Designing a minibinder against methylglyoxal synthase

The target is methylglyoxal synthase from Thomasclavelia, or possibly one domain of it: MNIALIAHDQKKKELIDFVKDNEKLFSKHTLYGTGTTGKKIMENTNLHIARFLSGPYGGDQQIGNLIALGQMDMVFFFRDPLTAQPHEPDISALMRLCDVHSIPLASNKATALIFLNIL

The starting binder is a helical miniprotein of 92 residues: SWRIYKAYKKLKKKIIKVIKEANRIVSKLIMSRDPKEIEKLLKELERLKEELEKLAKIFKKRFKGIDPDFYEEIELMIPYIDFILDIFRRRQ

Predicted structure:
């Protein structure tokens, strides 16, 4: 499967730890990430991550473009719901694209743990 | 010096504009159903890739030491453009 790995700054450590703890399962798939998140995962694992740009340069838009092109099967997006995000409409747009294209989206660790059963 | 910093900021701003325009062109490609519009947009995307490659060479030689993180961002954009071009070439 083609899997996107995305996290807000406050959730990056949680996502990195989650991927590291389940590295063998993720290694069976083609992995994509934003520039910073993808880099940090590769620094902490032996996984290969195809990296998009960082958020300020349009990384979220690039991921959305691949979803719209049918190039993504599953998304892990560990979002921070407690901090006001400057780009809240862009976050909602990504979630909407997952809904429109029927892409499984795990926005928290509990959902991500359920998804592990199918990796 | 101030002159070097000014030249760095000018080139970085130009590169950011090219990246943003390329992302906009990709969004238009995804939305288009007109083969003639798609062909025009693919040609423009290729032009933007070539421009980005030229600017990336200048940035690498002169300013990579000043801003290695931004150089890394430039290098990530080129494979992304190639991936998009490949998808649309397969659909033709």
């Amino acid at each position: 499967m083609n899997i996107a790995l995305i996290a807000h700054d406050q959730k990056k450590k949680e996502l990195i730890d989650f991927v590291k703890d389940n590295e063998k399962l993720f290694s069976k798939h083609t992995l994509y990430g934003t520039g910073t998140t993808g880099k940090k995962i590769m620094e902490n694992t032996n996984l290969h991550i195809a990296r998009f740009l960082s958020g300020p340069y349009g990384g979220d838009q690039q991921i959305g473009n691949l979803i719209a092109l049918g190039q993504m099967d599953m998304v892990f997006f560990f979002r921070d719901p407690l901090t006001a995000q400057p780009h809240e409409p862009d976050i909602s747009a990504l979630m909407r694209l997952c809904d429109v294209h029927s892409i499984p989206l795990a926005s928290n660790k509990a959902t991500a743990l359920i998804f592990l059963n199918i990796l | 010096s101030w002159r070097i910093y000014k030249a760095y900021k000018k080139l970085k701003k130009k590169i950011i504009k090219v990246i943003k325009e390329a992302n906009r062109i990709v969004s238009k490609l995804i939305m288009s159903r007109d083969p003639k519009e798609i062909e025009k947009l693919l040609k423009e995307l290729e032009r933007l890739k070539e421009e980005l490659e030229k600017l990336a060479k200048i940035f690498k030689k002169r300013f990579k030491g000043i801003d290695p993180d931004f150089y890394e961002e430039i290098e990530l954009m080129i494979p992304y453009i190639d991936f998009i071009l490949d998808i649309f070439r397969r659909r033709q």

The site on the target includes a loop from R51 to S54, with K39 nearby, and a largely helical stretch from Y57 to L69. The binder meets it with helices 1 and 3. Every structure and outcome here is a computational prediction, and none comes from an assay. Each candidate is made from, and compared with, the best design so far, called the template. Swaps always name binder residues.

Any binding penalty from S27T? None is predicted, and no bonus either. On helix 1, serine and threonine each offer a hydroxyl and hydrogen-bond to target Q61. The template keeps serine.

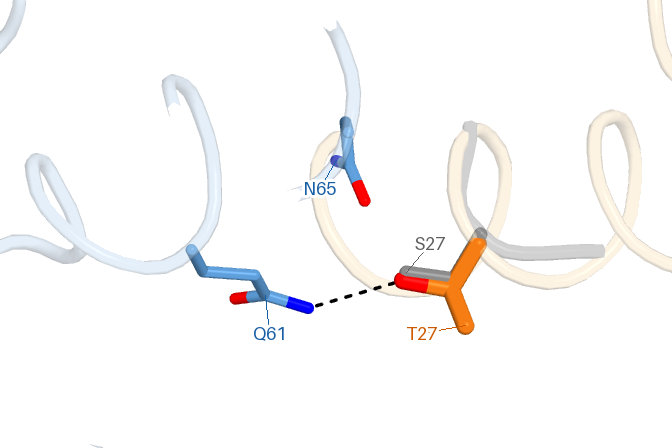
S27T beside target Q61 and N65, with the old side chain gray, the new one orange and target residues blue. Throughout, dashed lines are the polar contacts of just the one model drawn; only those that persist from model to model count as bonds in the text.

Is N23L with F83M a neutral change for binding? No, it is predicted to be beneficial, and this candidate becomes the template. On helix 1, position 23 trades a hydrogen bond to the target's Y57 backbone for leucine resting against Q61. On helix 3, flexible methionine keeps phenylalanine's contact with target L66 and reaches Y32 instead of Q71. Binder I30 also gains target A68, while binder E73 and Y80 lose close packing with target S54 and L66, respectively. Neither swap can be credited alone.

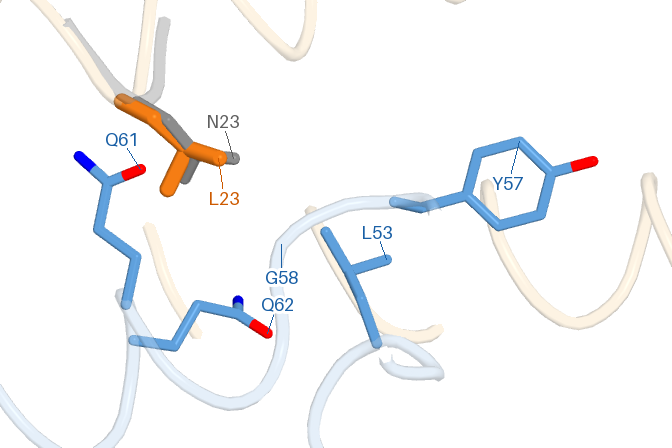
N23L near target Y57, Q61 and Q62.

Does E73N lose or gain affinity? Neither, in the prediction, so glutamate stays. On helix 3, asparagine preserves the hydrogen bonds to the backbone and side chain of target S54, still lies against Y57, and adds L53. A negative charge appears dispensable here.

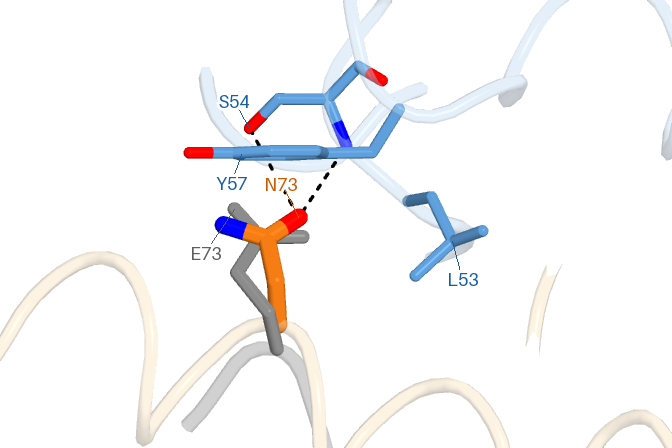
E73N with target L53, S54 and Y57.

Is there a binding cost to E72H with E73D? Yes, a large predicted one, and both are dropped. On helix 3, histidine gives up the salt bridges from binder E72 to target K39 and R51. Aspartate touches target L53 but loses S54 and Y57. Losing these polar anchors plausibly hurts, though this candidate cannot separate the two swaps.

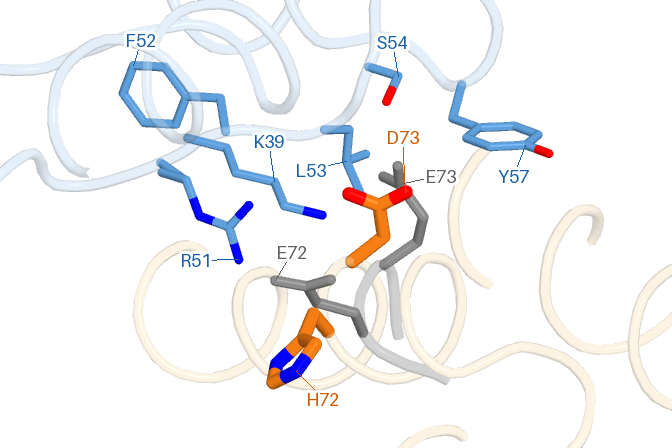
E72H and E73D with target K39, R51, S54 and Y57.

Is L23I neutral as far as binding goes? No, it is modelled as detrimental, so leucine stays. Isoleucine keeps target Q61 and adds G58 and Q62, so the contacts do not explain the loss. Its branch next to the backbone may suit the helix less well.

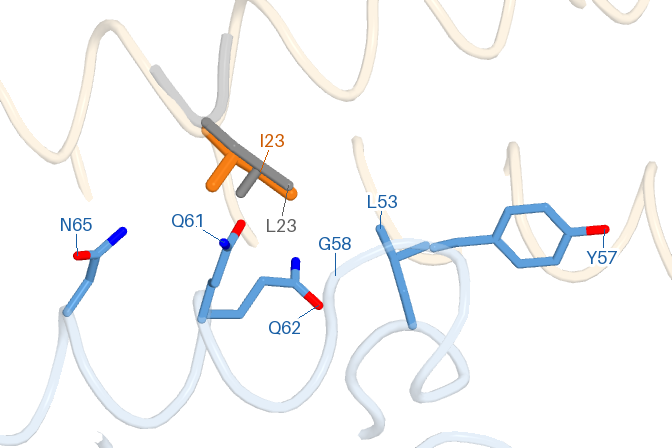
L23I near target G58, Q61 and Q62.

Does affinity rise or fall with E73D alone? Predicted affinity falls sharply, and the swap is discarded. Aspartate retains the hydrogen bonds to target S54 and the contact with Y57, leaving no obvious cause. Since the similarly short asparagine is tolerated, the trouble may be a charge held in a poorer position by the shorter side chain.

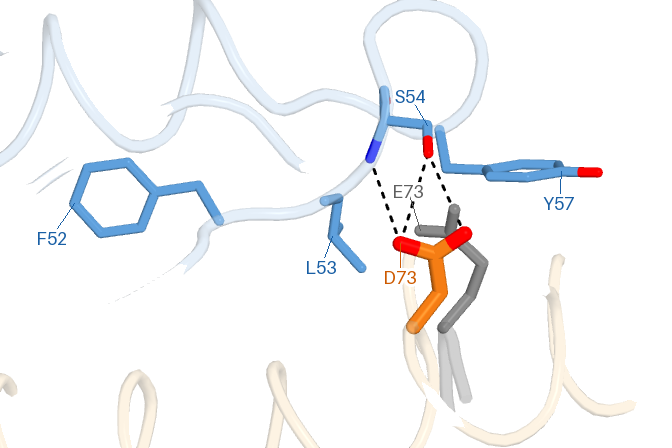
E73D beside target S54 and Y57.

Any binding penalty from Y80F? None is computed, nor any bonus, so tyrosine stays. On helix 3, the ring still lies against target F52 and Q62, but removing the hydroxyl ends the hydrogen bond to N65. That bond seems to contribute little.

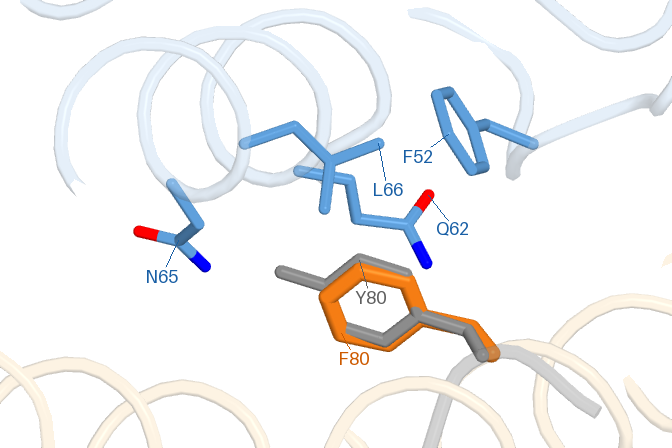
Y80F with target F52, Q62 and N65.

Is Y80M a neutral swap? No, it is expected to weaken binding and is not kept. Methionine holds on to target F52 but leaves Q62 and N65 for A50 and R51. Given that phenylalanine is tolerated, the missing ring is a likelier cause than the missing hydrogen bond.

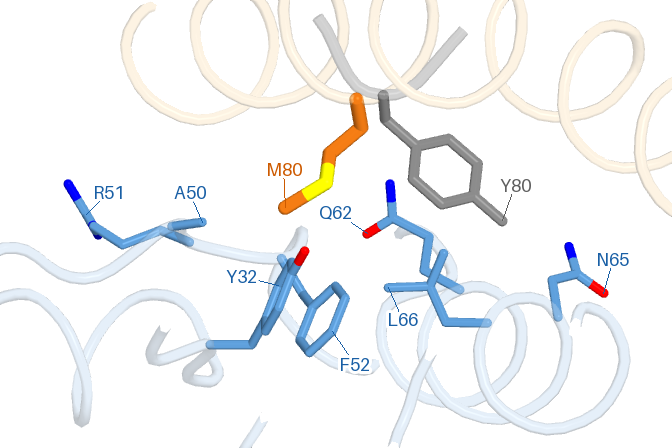
Y80M among target A50, R51, F52, Q62 and N65.

Does S27N lose or gain affinity? Neither is predicted, and the template stands. Serine's hydrogen bond to target Q61 gives way to glancing contact with Q61 and N65, and binder I30 loses target A68. Neither lost interaction looks essential.

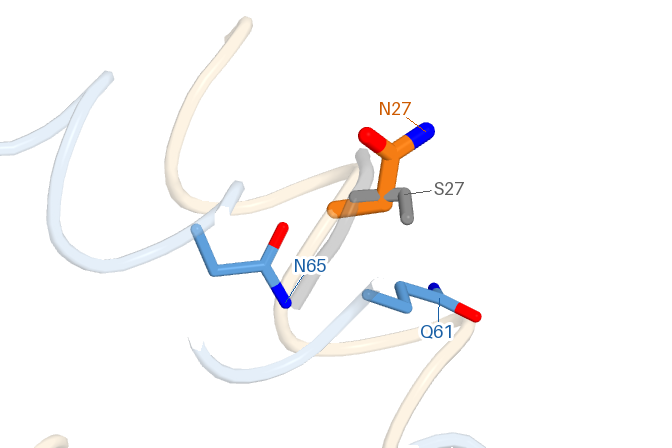
S27N beside target Q61 and N65.

Does I30A carry a binding penalty? No, it brings a predicted bonus and joins the template. On helix 1, isoleucine touches target N65, A68 and L69, whereas alanine touches just L69. Meanwhile binder L23 gains target Q62, and binder S27 gains a hydrogen bond to target N65. A smaller side chain may let the helix settle more comfortably.

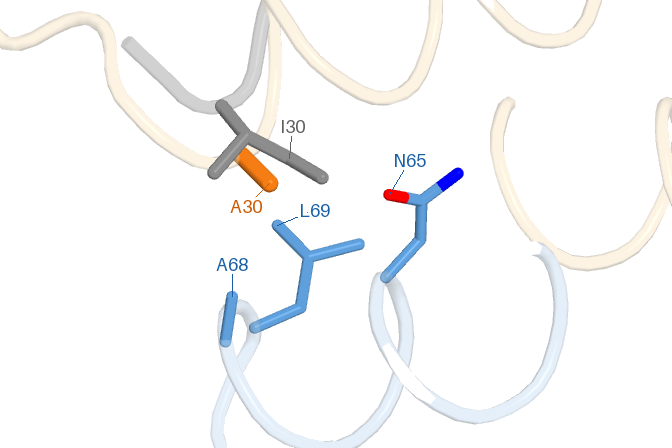
I30A with target N65, A68 and L69.

Is K17A neutral for binding? Yes, as modelled, so lysine stays. Neither residue at this helix 1 position makes lasting contact with the target, which fits the lack of effect from removing the charge.

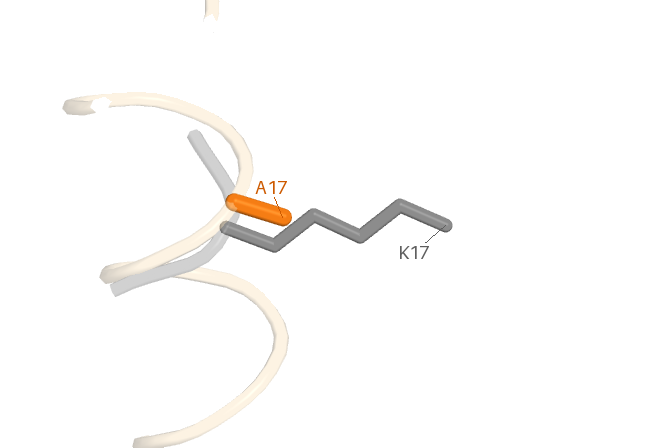
K17A, with no target residue close enough to draw.

Does L23F with R91A raise or lower affinity? It lowers predicted affinity greatly, and neither swap is kept. Phenylalanine adds target L53 and G58 to Q61 and Q62, while alanine on helix 3 forfeits arginine's hydrogen bond to the target's L69 backbone. Hydrogen bonds from binder S27 to target Q61 and from binder Y80 to target N65 also disappear. Crowding by the ring, loss of the arginine, or both could be responsible.

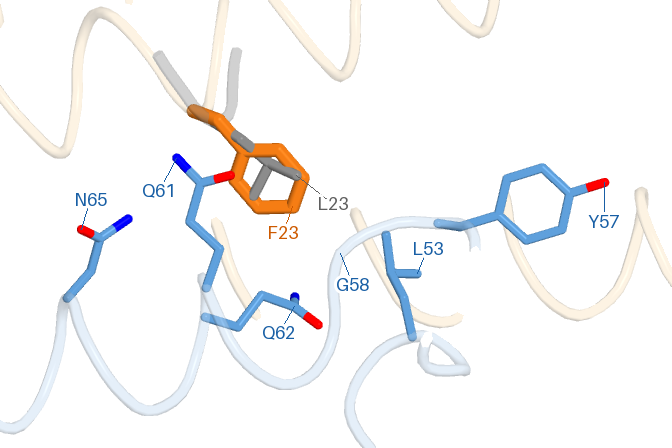
L23F among target L53, G58, Q61 and Q62.

Any binding penalty from D82E? None is expected, and no bonus, so aspartate stays. The swap lengthens an acidic side chain on helix 3, and neither version engages the target steadily.

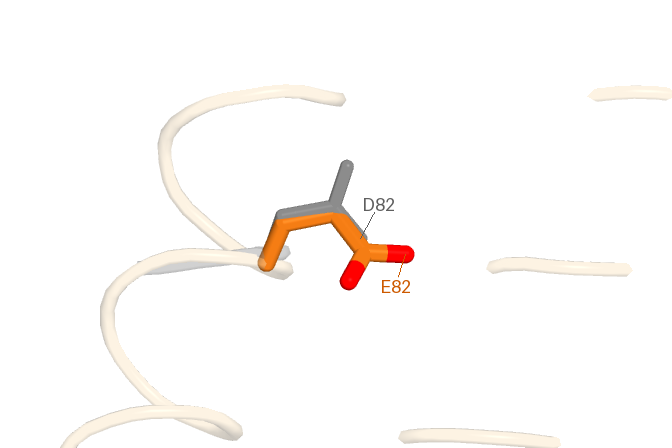
D82E, with no target residue near enough to show.

Is E73W a neutral change? No, it is highly detrimental to predicted binding and is discarded. Tryptophan lies against target L53, S54 and Y57 but loses the hydrogen bonds to S54. Binder E72 also loses its salt bridge to target K39, and binder L76 loses target F52 and L53. The bulky ring probably disturbs its neighbours' fit along the loop.

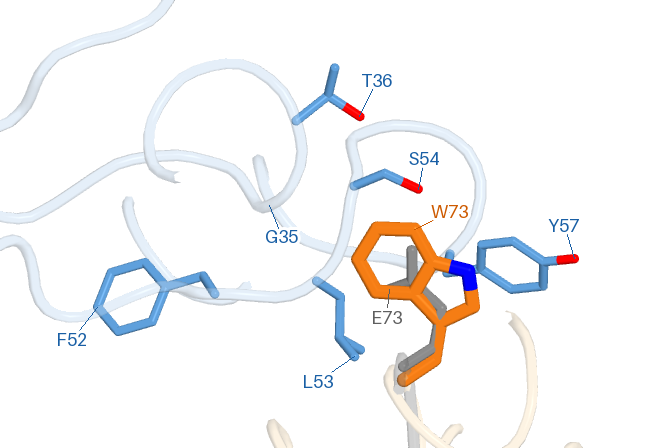
E73W with target F52, L53, S54 and Y57.

Does L76I with D86P lose or gain affinity? It loses computed affinity, so both helix 3 swaps are dropped. Isoleucine meets target R51, F52 and L53 just as leucine does, and position 86 has no stable target contact before or after. However, binder Y80 shifts from target F52 to L66, and binder R91 loses its bond to the target's L69 backbone. Proline may distort the helix, but isoleucine could also contribute.

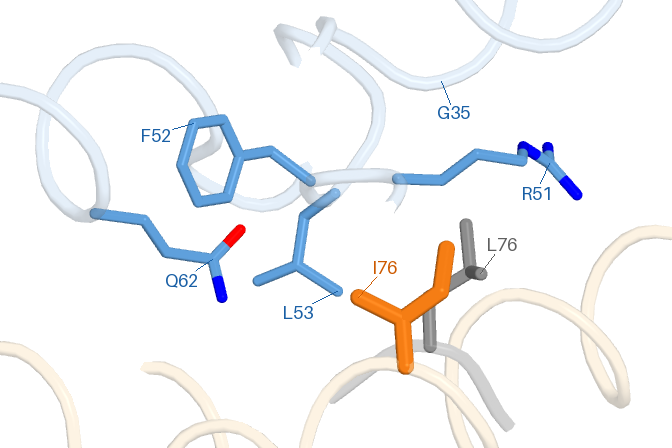
L76I beside target R51, F52 and L53.

Is there a binding cost to L55M? Neither cost nor benefit is predicted, and leucine stays. One hydrophobic residue replaces another on helix 2, with no sustained target contact from either.

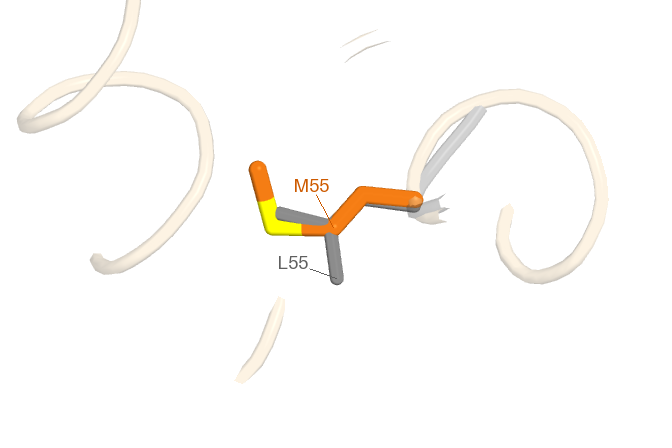
L55M, with no target residue within drawing range.

Is S27A neutral as far as binding goes? Yes, in the prediction, so the template is unchanged. Serine hydrogen-bonds to target Q61 and N65, while alanine only grazes them. Those bonds may be worth little more than the bonds to water they replace.

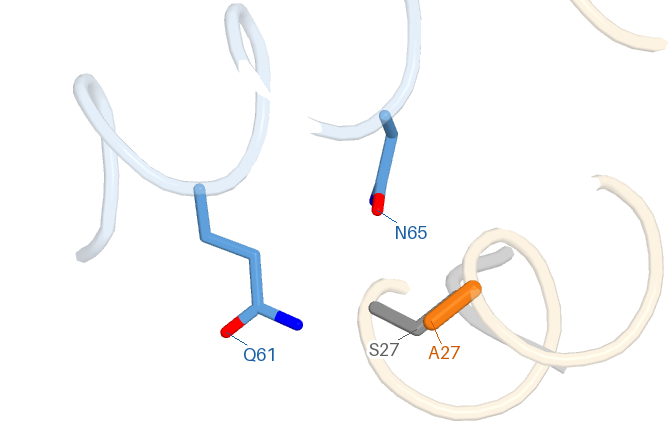
S27A near target Q61 and N65.

Does affinity rise or fall with Y80K? Modelled affinity falls, and tyrosine stays. Lysine keeps target F52 and finds a hydrogen bond to the R51 backbone, but gives up tyrosine's interactions with Q62 and N65. A flexible, charged chain seems a poor substitute for a broad ring.

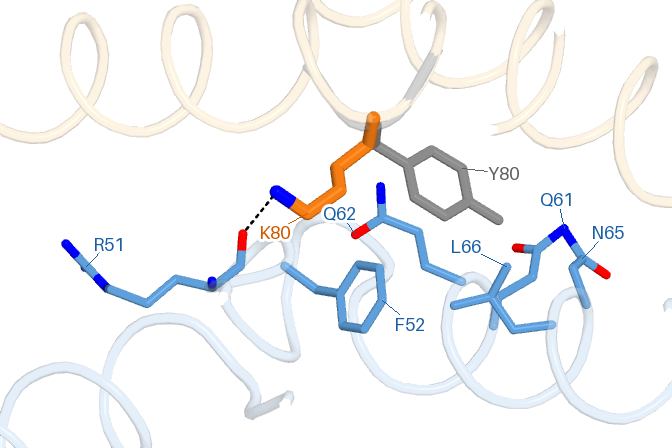
Y80K with target R51, F52, Q62 and N65.

The best design overall carries N23L, I30A and F83M. It is predicted to bind far better than the starting binder, and its interface is modelled with confidence.

Its sequence is: SWRIYKAYKKLKKKIIKVIKEALRIVSKLAMSRDPKEIEKLLKELERLKEELEKLAKIFKKRFKGIDPDFYEEIELMIPYIDMILDIFRRRQ

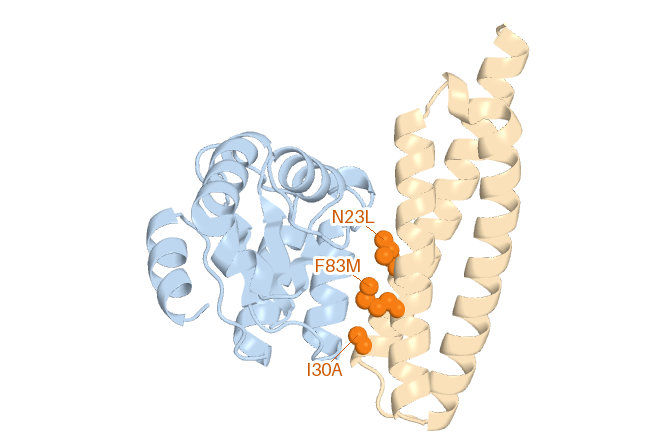
The final complex, with the target pale blue, the binder pale orange and the side chains changed by N23L, I30A and F83M as orange spheres.

What does this target want from a binder? Along the target's loop, the predictions favor glutamate or asparagine at binder position 73, hydrogen-bonded to target S54, and an aromatic ring at binder position 80, spanning target F52 and Q62. Binder E72 pairs with target K39 and R51, L76 covers the loop, and R91 bonds to the target's L69 backbone. These look worth keeping, though none is swapped alone. The untested binder residues I16, V26, F70, M77, I87 and F88 supply further hydrophobic contact.

Elsewhere on the binder, the predictions favor leucine at 23 together with methionine at 83, and a small alanine at 30. Position 27 accepts several small side chains, and the swaps tried at 17, 55 and 82 make little difference. The predictions argue against aspartate or tryptophan at 73, methionine or lysine at 80, and isoleucine at 23, as well as L23F combined with R91A and L76I combined with D86P. A side chain that fits and lets its neighbours settle appears to matter more than one that touches more of the target.